How does a protein hold on to a surface where greasy and charged side chains lie side by side? That was the problem posed by a STAS/SEC14 domain-containing protein from Paraglaciecola. Its helices presented methionine, leucine and phenylalanine close to glutamate and lysine, and covering the first kind risked cutting the second off from water.

The target sequence was: MNMIKPLDDSPAHYKIRINERLIVVRTKGTWTLQTDMAYLSELGEAMHSMRGNTWAVLVDMRGWIVPETVSASPFKLKTQLDRRNQKLECWIVDDLEQGNALLPYFQASGIVPKRFLEPTEAIAYLHQVKFVDDKVSFEQINRFLEGD

The starting design, a minibinder of 93 residues, was: EEEDEEEKEELEEVLQWLIRRLLRRRRRGGSRKVARQLEDILEENGVIVEEDDGRIYVWREDPSPDVLFNIAAELWELFMKLINNRDEDEEED

Structure prediction before any mutation:
């Protein structure tokens, strides 16, 4: 699998799973530009695979640190993900300001990310709005987020 | 200035990653337009692709971080275009 190479001793990484109409993302650690670019590549492919349906994204970004040199990079500014048919963006966060640097990328799509401090709240909301259909999916998502 | 070496090393790793991914995306010959665009960018900037266990390029001169950055930016734009528009660009003349 070695798509990317960690730069430091910190286990900076991401993982992405598709659960029906929901893209589930876990990000953590201190990222480099290379990690961010690899992530955007894989996320873009996941979004492309969702064409033909409405879909949502859940990002658990607890413990995720994106240095300003990465978040303000001209590469990032030139990156556009195809969010057509995306209905929701939900974030599990360390605090209610986490992810602010990402908000400009959602303006064109009209999506306002919704923040949760706990995974169970986010998954329950996604169940309420029909992006998580049953208890098995709830447990699978929760296990995915907590696994390494 | 003293951070130039670290920045340059990071940009070189990004370039290696991008070139490797673009070469794989040239896959199955179905993306001839992409292969041409990749080769044009590399030639324009004096990059020679040599397949040598992940060692992929040779420079005429040791490039500055600005030069590396510009090349990486061009390759990134091509790569993201492929991800976002892959169905639209398939089999065009």
């Amino acid at each position: 699998m070695n798509m990317i190479k960690p730069l430091d001793d910190s286990p900076a990484h991401y993982k992405i799973r598709i659960n029906e109409r929901l893209i589930v993302v876990r990000t953590k650690g201190t990222w480099t530009l290379q990690t961010d670019m690899a992530y955007l590549s894989e996320l873009g492919e996941a979004m492309h695979s969702m064409r033909g349906n409405t879909w949502a994204v859940l990002v658990d970004m607890r413990g995720w640190i994106v240095p300003e040199t990465v978040s303000a990079s001209p590469f990032k500014l030139k990156t556009q993900l195809d969010r057509r048919n995306q209905k929701l963006e939900c974030w599990i966060v360390d605090d209610l300001e986490q992810g602010n640097a990402l908000l400009p990328y959602f303006q064109a799509s009209g999506i306002v990310p919704k923040r949760f401090l706990e995974p169970t709240e986010a998954i329950a909301y996604l169940h309420q709005v029909k992006f998580v259909d049953d208890k098995v999916s709830f447990e699978q998502i929760n296990r995915f987020l907590e696994g390494d | 200035e003293e951070e130039d070496e670290e920045e340059k090393e990071e940009l070189e790793e990004v370039l290696q990653w991008l070139i490797r991914r673009l070469l794989r995306r040239r896959r199955r010959g179905g993306s001839r337009k992409v292969a041409r665009q990749l080769e044009d960018i590399l030639e324009e900037n004096g990059v020679i692709v040599e397949e040598d266990d992940g060692r992929i390029y040779v420079w005429r001169e040791d490039p500055s971080p600005d030069v590396l950055f510009n090349i990486a930016a061009e390759l990134w734009e091509l790569f993201m275009k492929l991800i976002n528009n892959r169905d639209e660009d398939e089999e065009e003349d």

Every structure and every change in binding described here was predicted, not measured.

At the start, the binder met the target with its first and third helices. From the first, Val14, Trp17 and Leu18 gathered around target Met37, while Arg21 and Arg25 reached target Ser41 and Glu45. From the third, Phe69, Ala72 and Trp76 lay against target Phe75.

The first trial combined Val58Ile in the binder's second strand, Pro63Asn in a loop and Ala72Val in the third helix. Versus the starting design, the trio was predicted to bind better. Only position 72 had a steady partner, target Phe75, and valine may have offered that ring more nonpolar surface than alanine had. Elsewhere, binder Glu10 gained a hydrogen bond to the backbone of target Leu33, while some other contacts lapsed. No single mutation could take the credit, and all three went into the current lead.

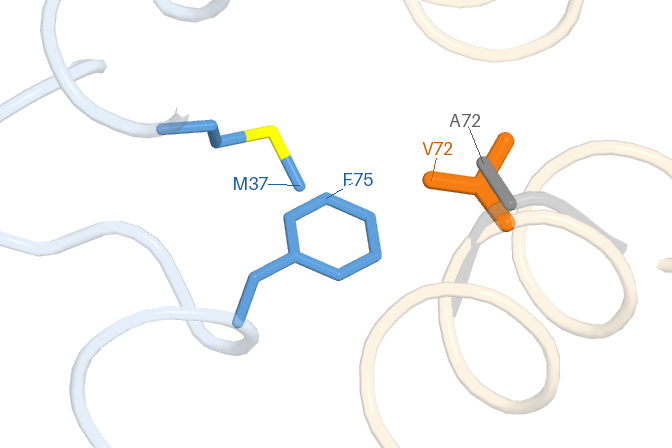
Ala72Val is shown with target Met37 and Phe75, with the old side chain in gray, the new one in orange and the target's residues in blue. Each close-up shows one of several predicted models, with close polar atoms joined by dashes; the description keeps to bonds found in a majority of the models.

The second trial made Trp17Met in the first helix. Modelled binding with this mutation improved. Methionine touched the same target residues as tryptophan had, Gln34, Met37 and Ala38, but the binder's neighbouring Glu13, Leu15 and Gln16 now reached target Gln34, Ile4 and Leu7, respectively. Perhaps the slimmer, flexible side chain let the helix settle more closely. The mutation was kept.

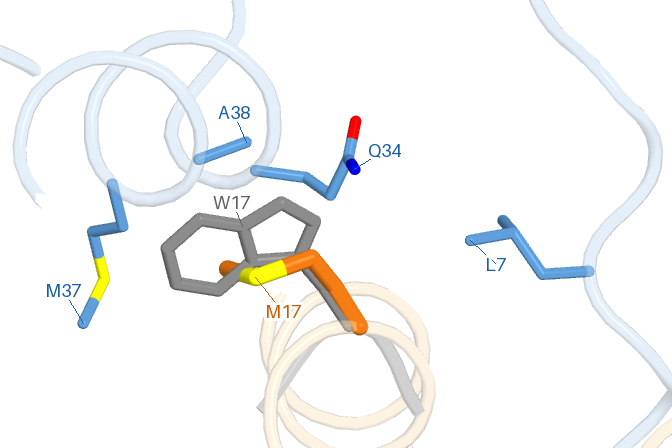
Trp17Met is shown with target Leu7, Gln34, Met37 and Ala38, with the old binder laid onto the new pose.

The third trial brought together Glu10Gly in the first helix, Tyr57Asp in the second strand and Arg86Pro in the loop after the third helix. What they produced was weaker predicted binding. Glycine gave up the hydrogen bond to target Leu33, and aspartate lost the tyrosine's contact with target Pro6. Proline traded a salt bridge to target Asp82 for contact with His48 and Arg51. Any of these losses might have mattered, and the set was dropped.

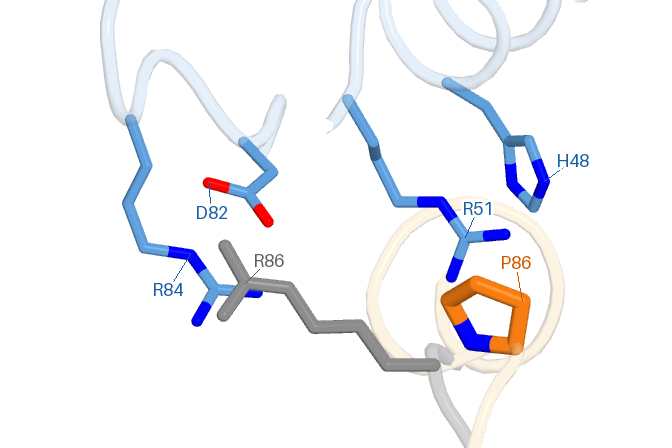
Arg86Pro is shown with target His48, Arg51, Asp82 and Arg84.

Next came Arg55Lys, in the second strand. Computed binding was about the same. Arginine had only grazed target Pro6, and lysine rested on it more fully, but exchanging one long, positive side chain for another apparently mattered little. The current lead kept arginine.

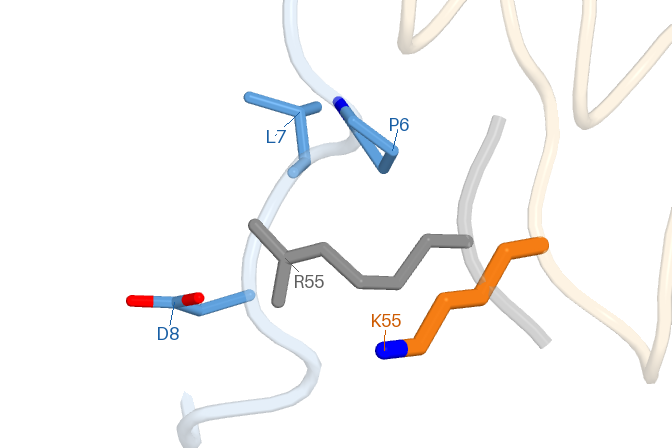
Arg55Lys is shown with target Pro6, Leu7 and Asp8.

The fifth trial placed Arg21Tyr in the first helix. In silico, it lowered affinity for the target. In the current lead, this arginine hydrogen-bonded to target Tyr14 and Ser41 and formed a salt bridge with Glu42. Tyrosine leaned on target Ser41 and found a hydrogen bond to Glu45, but a neutral ring probably could not replace a charged group serving several partners on an acidic patch. Arginine stayed.

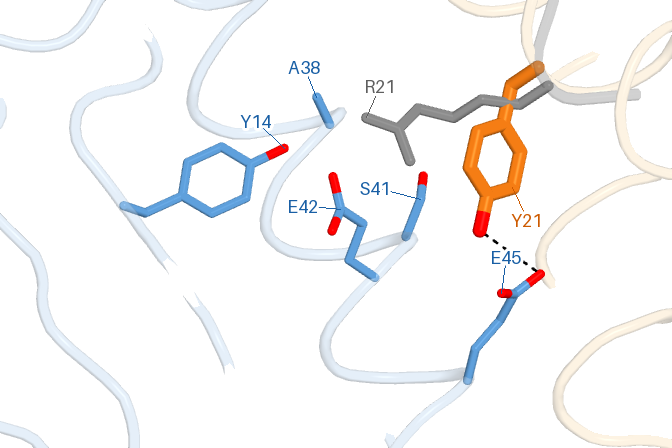
Arg21Tyr is shown with target Tyr14, Ala38, Ser41, Glu42 and Glu45.

The sixth trial, Val14Met, was in the same helix. Against the target, it made for a worse binder in the prediction. Both side chains met target Leu33, Gln34 and Met37, so the direct contacts did not explain the result. Binder Arg21, however, lost its hydrogen bonds to target Tyr14 and Ser41, which suggested that the longer side chain had nudged the helix. Valine was retained.

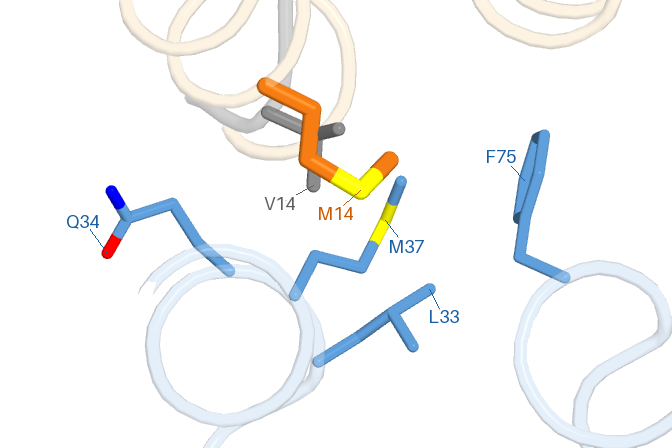
Val14Met is shown with target Leu33, Gln34, Met37 and Phe75.

The seventh trial returned to the second strand with Arg55Tyr. Versus the current lead, it was predicted to bind worse. Tyrosine merely brushed target Ile4 and Pro6, while the binder's Glu12 and Leu15 lost touch with Ile4, and its Gln16 with Pro6. Since lysine had been tolerated, the rigid ring or the missing charge may have unsettled the target's N-terminal segment. The mutation was set aside.

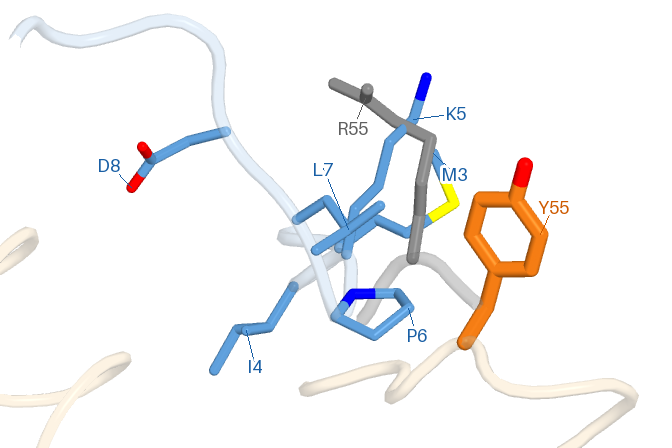
Arg55Tyr is shown with the target stretch from Met3 to Asp8.

The eighth trial was Ile58Leu, further along that strand. Predicted binding held about level. Either isomer lay against target Ile4 and shared a backbone-to-backbone hydrogen bond with it, a bond that uses no side-chain atoms. Isoleucine remained in the current lead.

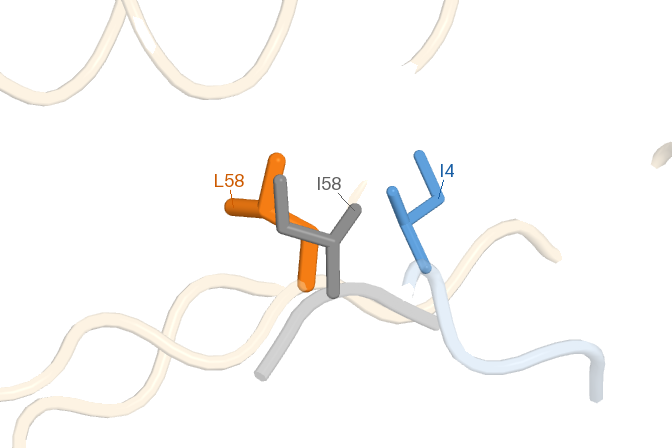
Ile58Leu is shown with target Ile4.

The ninth trial made Trp76Leu in the third helix. What this produced in the model was weaker binding. Tryptophan had spanned target Met37, Leu40, Phe75 and Thr79, hydrogen-bonding to Thr79 and the backbone of Phe75. Leucine kept most of those neighbours and touched target Lys78, but it fell short of Leu40 and had no side-chain donor. Both the reach of the indole and its NH probably counted, and tryptophan stayed.

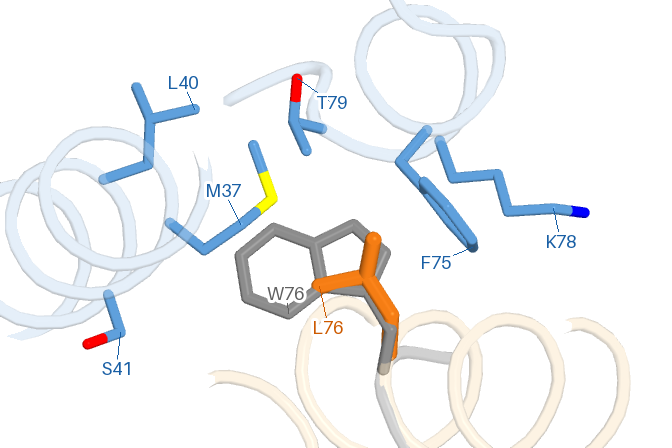
Trp76Leu is shown with target Met37, Leu40, Ser41, Phe75, Lys78 and Thr79.

The tenth trial put Leu15Trp into the first helix. The computed result was weaker binding. Leucine had nestled against target Ile4, whereas tryptophan found no lasting partner. Binder Glu12 also came away from target Ile4, and binder Gln16 from target Pro6 and Leu7, as though the large ring did not fit beside that segment. It was not carried forward.

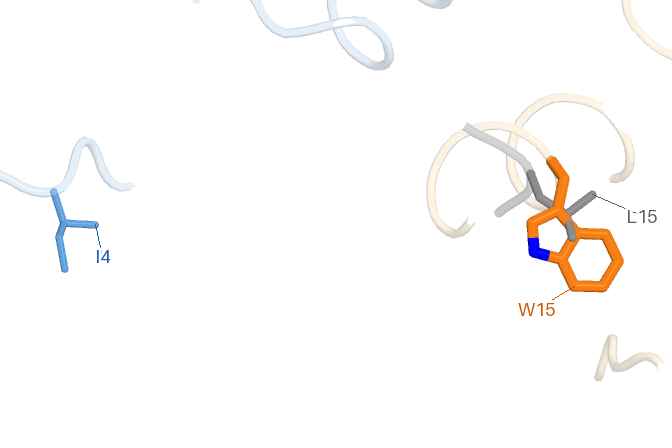
Leu15Trp is shown with target Ile4.

The eleventh trial took the loop mutation Arg86Pro by itself. In silico, it left affinity essentially unaltered. The salt bridge to target Asp82 disappeared, but so did a like-charge approach to target Arg84. Proline met target His48, and binder Asp87 paired with target Arg51, so gains and losses may have cancelled. This pointed to Glu10Gly, Tyr57Asp or both as the likelier trouble in the third trial. The current lead was unchanged.

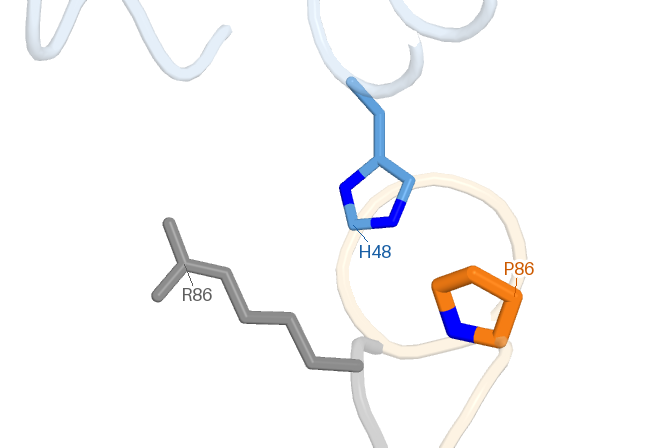
Arg86Pro is shown with target His48, with the old binder laid onto the new pose.

The twelfth trial was Ile83Glu, near the end of the third helix. Against the target, it was predicted to make for a worse binder. Like isoleucine, glutamate sat over target Gly44 and hydrogen-bonded through its own backbone to His48. It added a hydrogen bond to the backbone of target Glu45, but also brought a negative charge close to that residue's carboxylate. Repulsion plausibly outweighed the new bond, and isoleucine stayed.

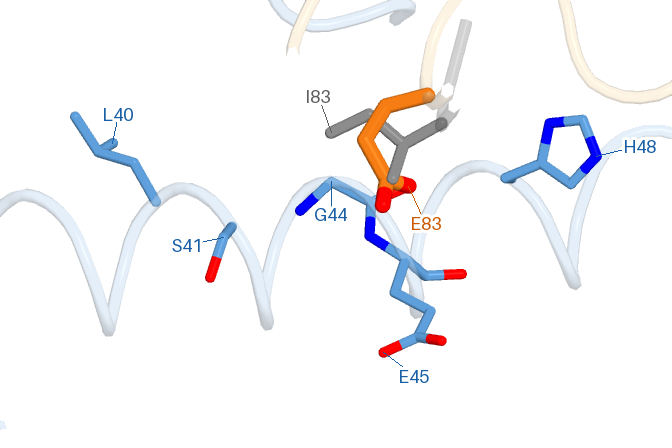
Ile83Glu is shown with target Leu40, Ser41, Gly44, Glu45 and His48.

The thirteenth trial joined Glu12Met and Glu13His in the first helix with Ile83His in the third. Versus the current lead, the combination bound worse in the model. Position 12 still touched target Ile4, and position 13 still touched target Leu7 and Gln34. Binder His83 lay over target Gly44 and Glu45 but lacked the backbone hydrogen bond to His48, and contacts shifted along the target's N-terminus. A polar residue at 83 may again have been unwelcome, although this trial could not isolate it. None of the three was kept.

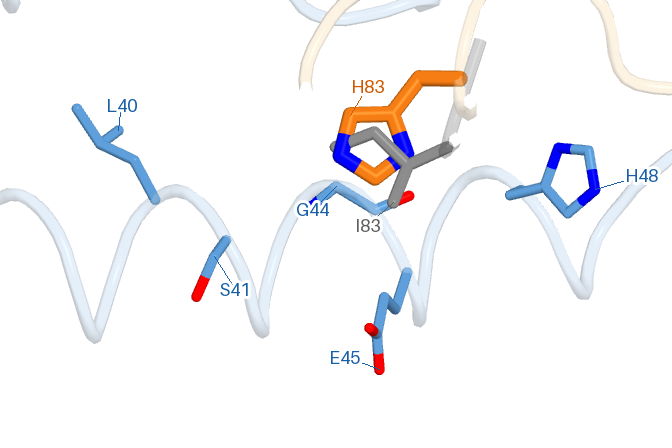
Ile83His is shown with target Leu40, Ser41, Gly44, Glu45 and His48.

The fourteenth trial made Ala73Asp in the third helix. Predicted binding with it improved. Alanine had scarcely reached target Phe75, while aspartate rested against that ring and formed a salt bridge with target Lys78. Here the added carboxylate met an opposite charge, which was the likely benefit, though contacts also rearranged around target Asn2 and Ile4. The mutation entered the current lead.

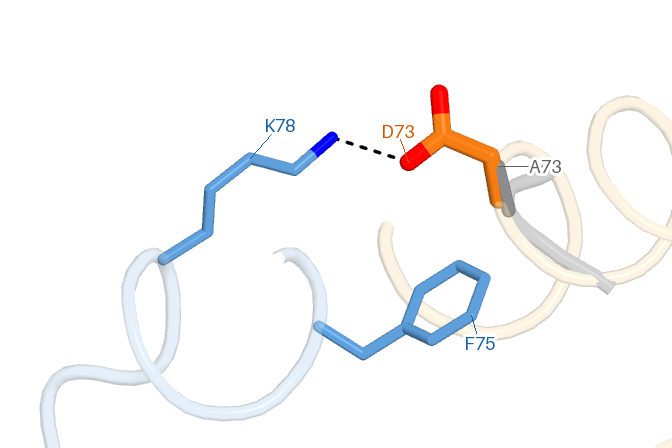
Ala73Asp is shown with target Phe75 and Lys78.

The fifteenth trial was Tyr57Trp, in the second strand. What it produced was much the same computed binding. Both rings covered target Met3 and Pro6, and the larger one found no further partner. Tyrosine was retained.

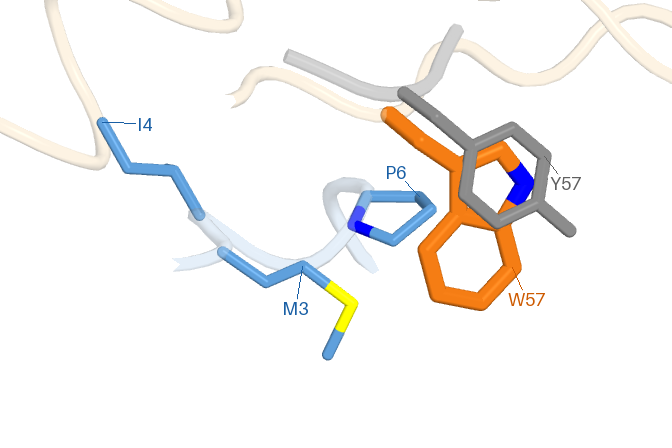
Tyr57Trp is shown with target Met3, Ile4 and Pro6.

The sixteenth trial changed the neighbouring residue, with Ile56Val. Binding was computed to be about the same. Either side chain only skimmed target Pro6, so removing a methyl group presumably cost little. Isoleucine stayed.

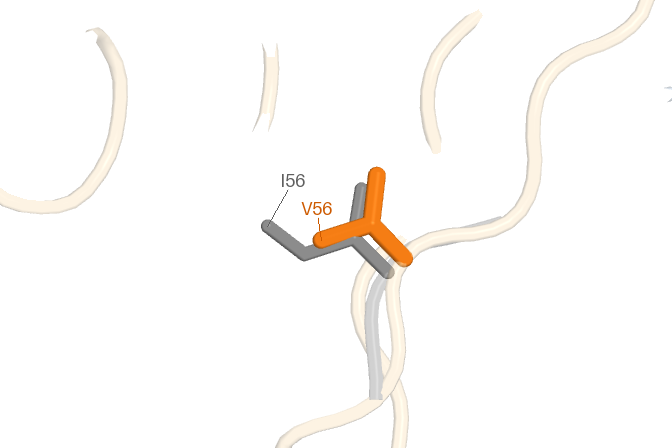
Ile56Val is shown with no target residue close enough to be drawn.

The best design overall was therefore the one from the fourteenth trial, carrying Trp17Met, Val58Ile, Pro63Asn, Ala72Val and Ala73Asp. It was predicted to bind far better than the start, and its interface was modelled with confidence.

Its sequence was: EEEDEEEKEELEEVLQMLIRRLLRRRRRGGSRKVARQLEDILEENGVIVEEDDGRIYIWREDNSPDVLFNIVDELWELFMKLINNRDEDEEED

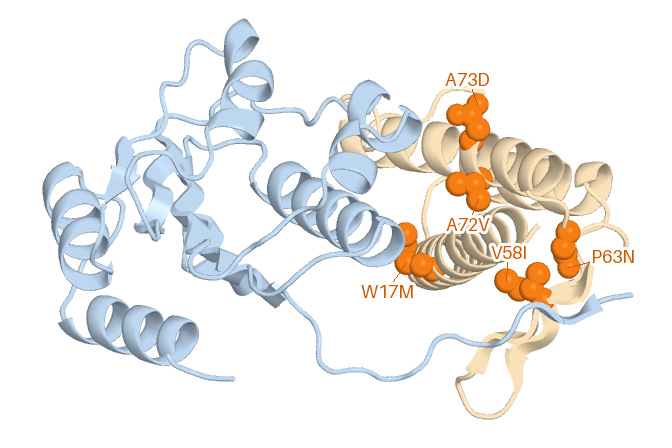
The whole final complex is shown with the target in pale blue, the binder in pale orange and the side chains that differ from the start as orange spheres.

So what did this target want from a binder? Over the nonpolar patch around target Met37 and Phe75, the predictions favored side chains sized to their places. Position 76 called for tryptophan, with its breadth and its hydrogen bonds, whereas 17 did better with methionine than tryptophan, and 14 with valine than methionine. Around that patch they favored complementary charges, with binder Arg21 facing target Glu42 and binder Asp73 facing target Lys78, together with a nonpolar isoleucine at 83.

Along the target's N-terminal segment, the favored design paired its second strand with the target backbone. There the predictions accepted isoleucine or leucine at binder position 58, tyrosine or tryptophan at 57, and arginine or lysine at 55. They argued against bulky rings at 15, 21 and 55, against shrinking Trp76 to leucine, and against placing a negative charge at 83, beside target Glu45.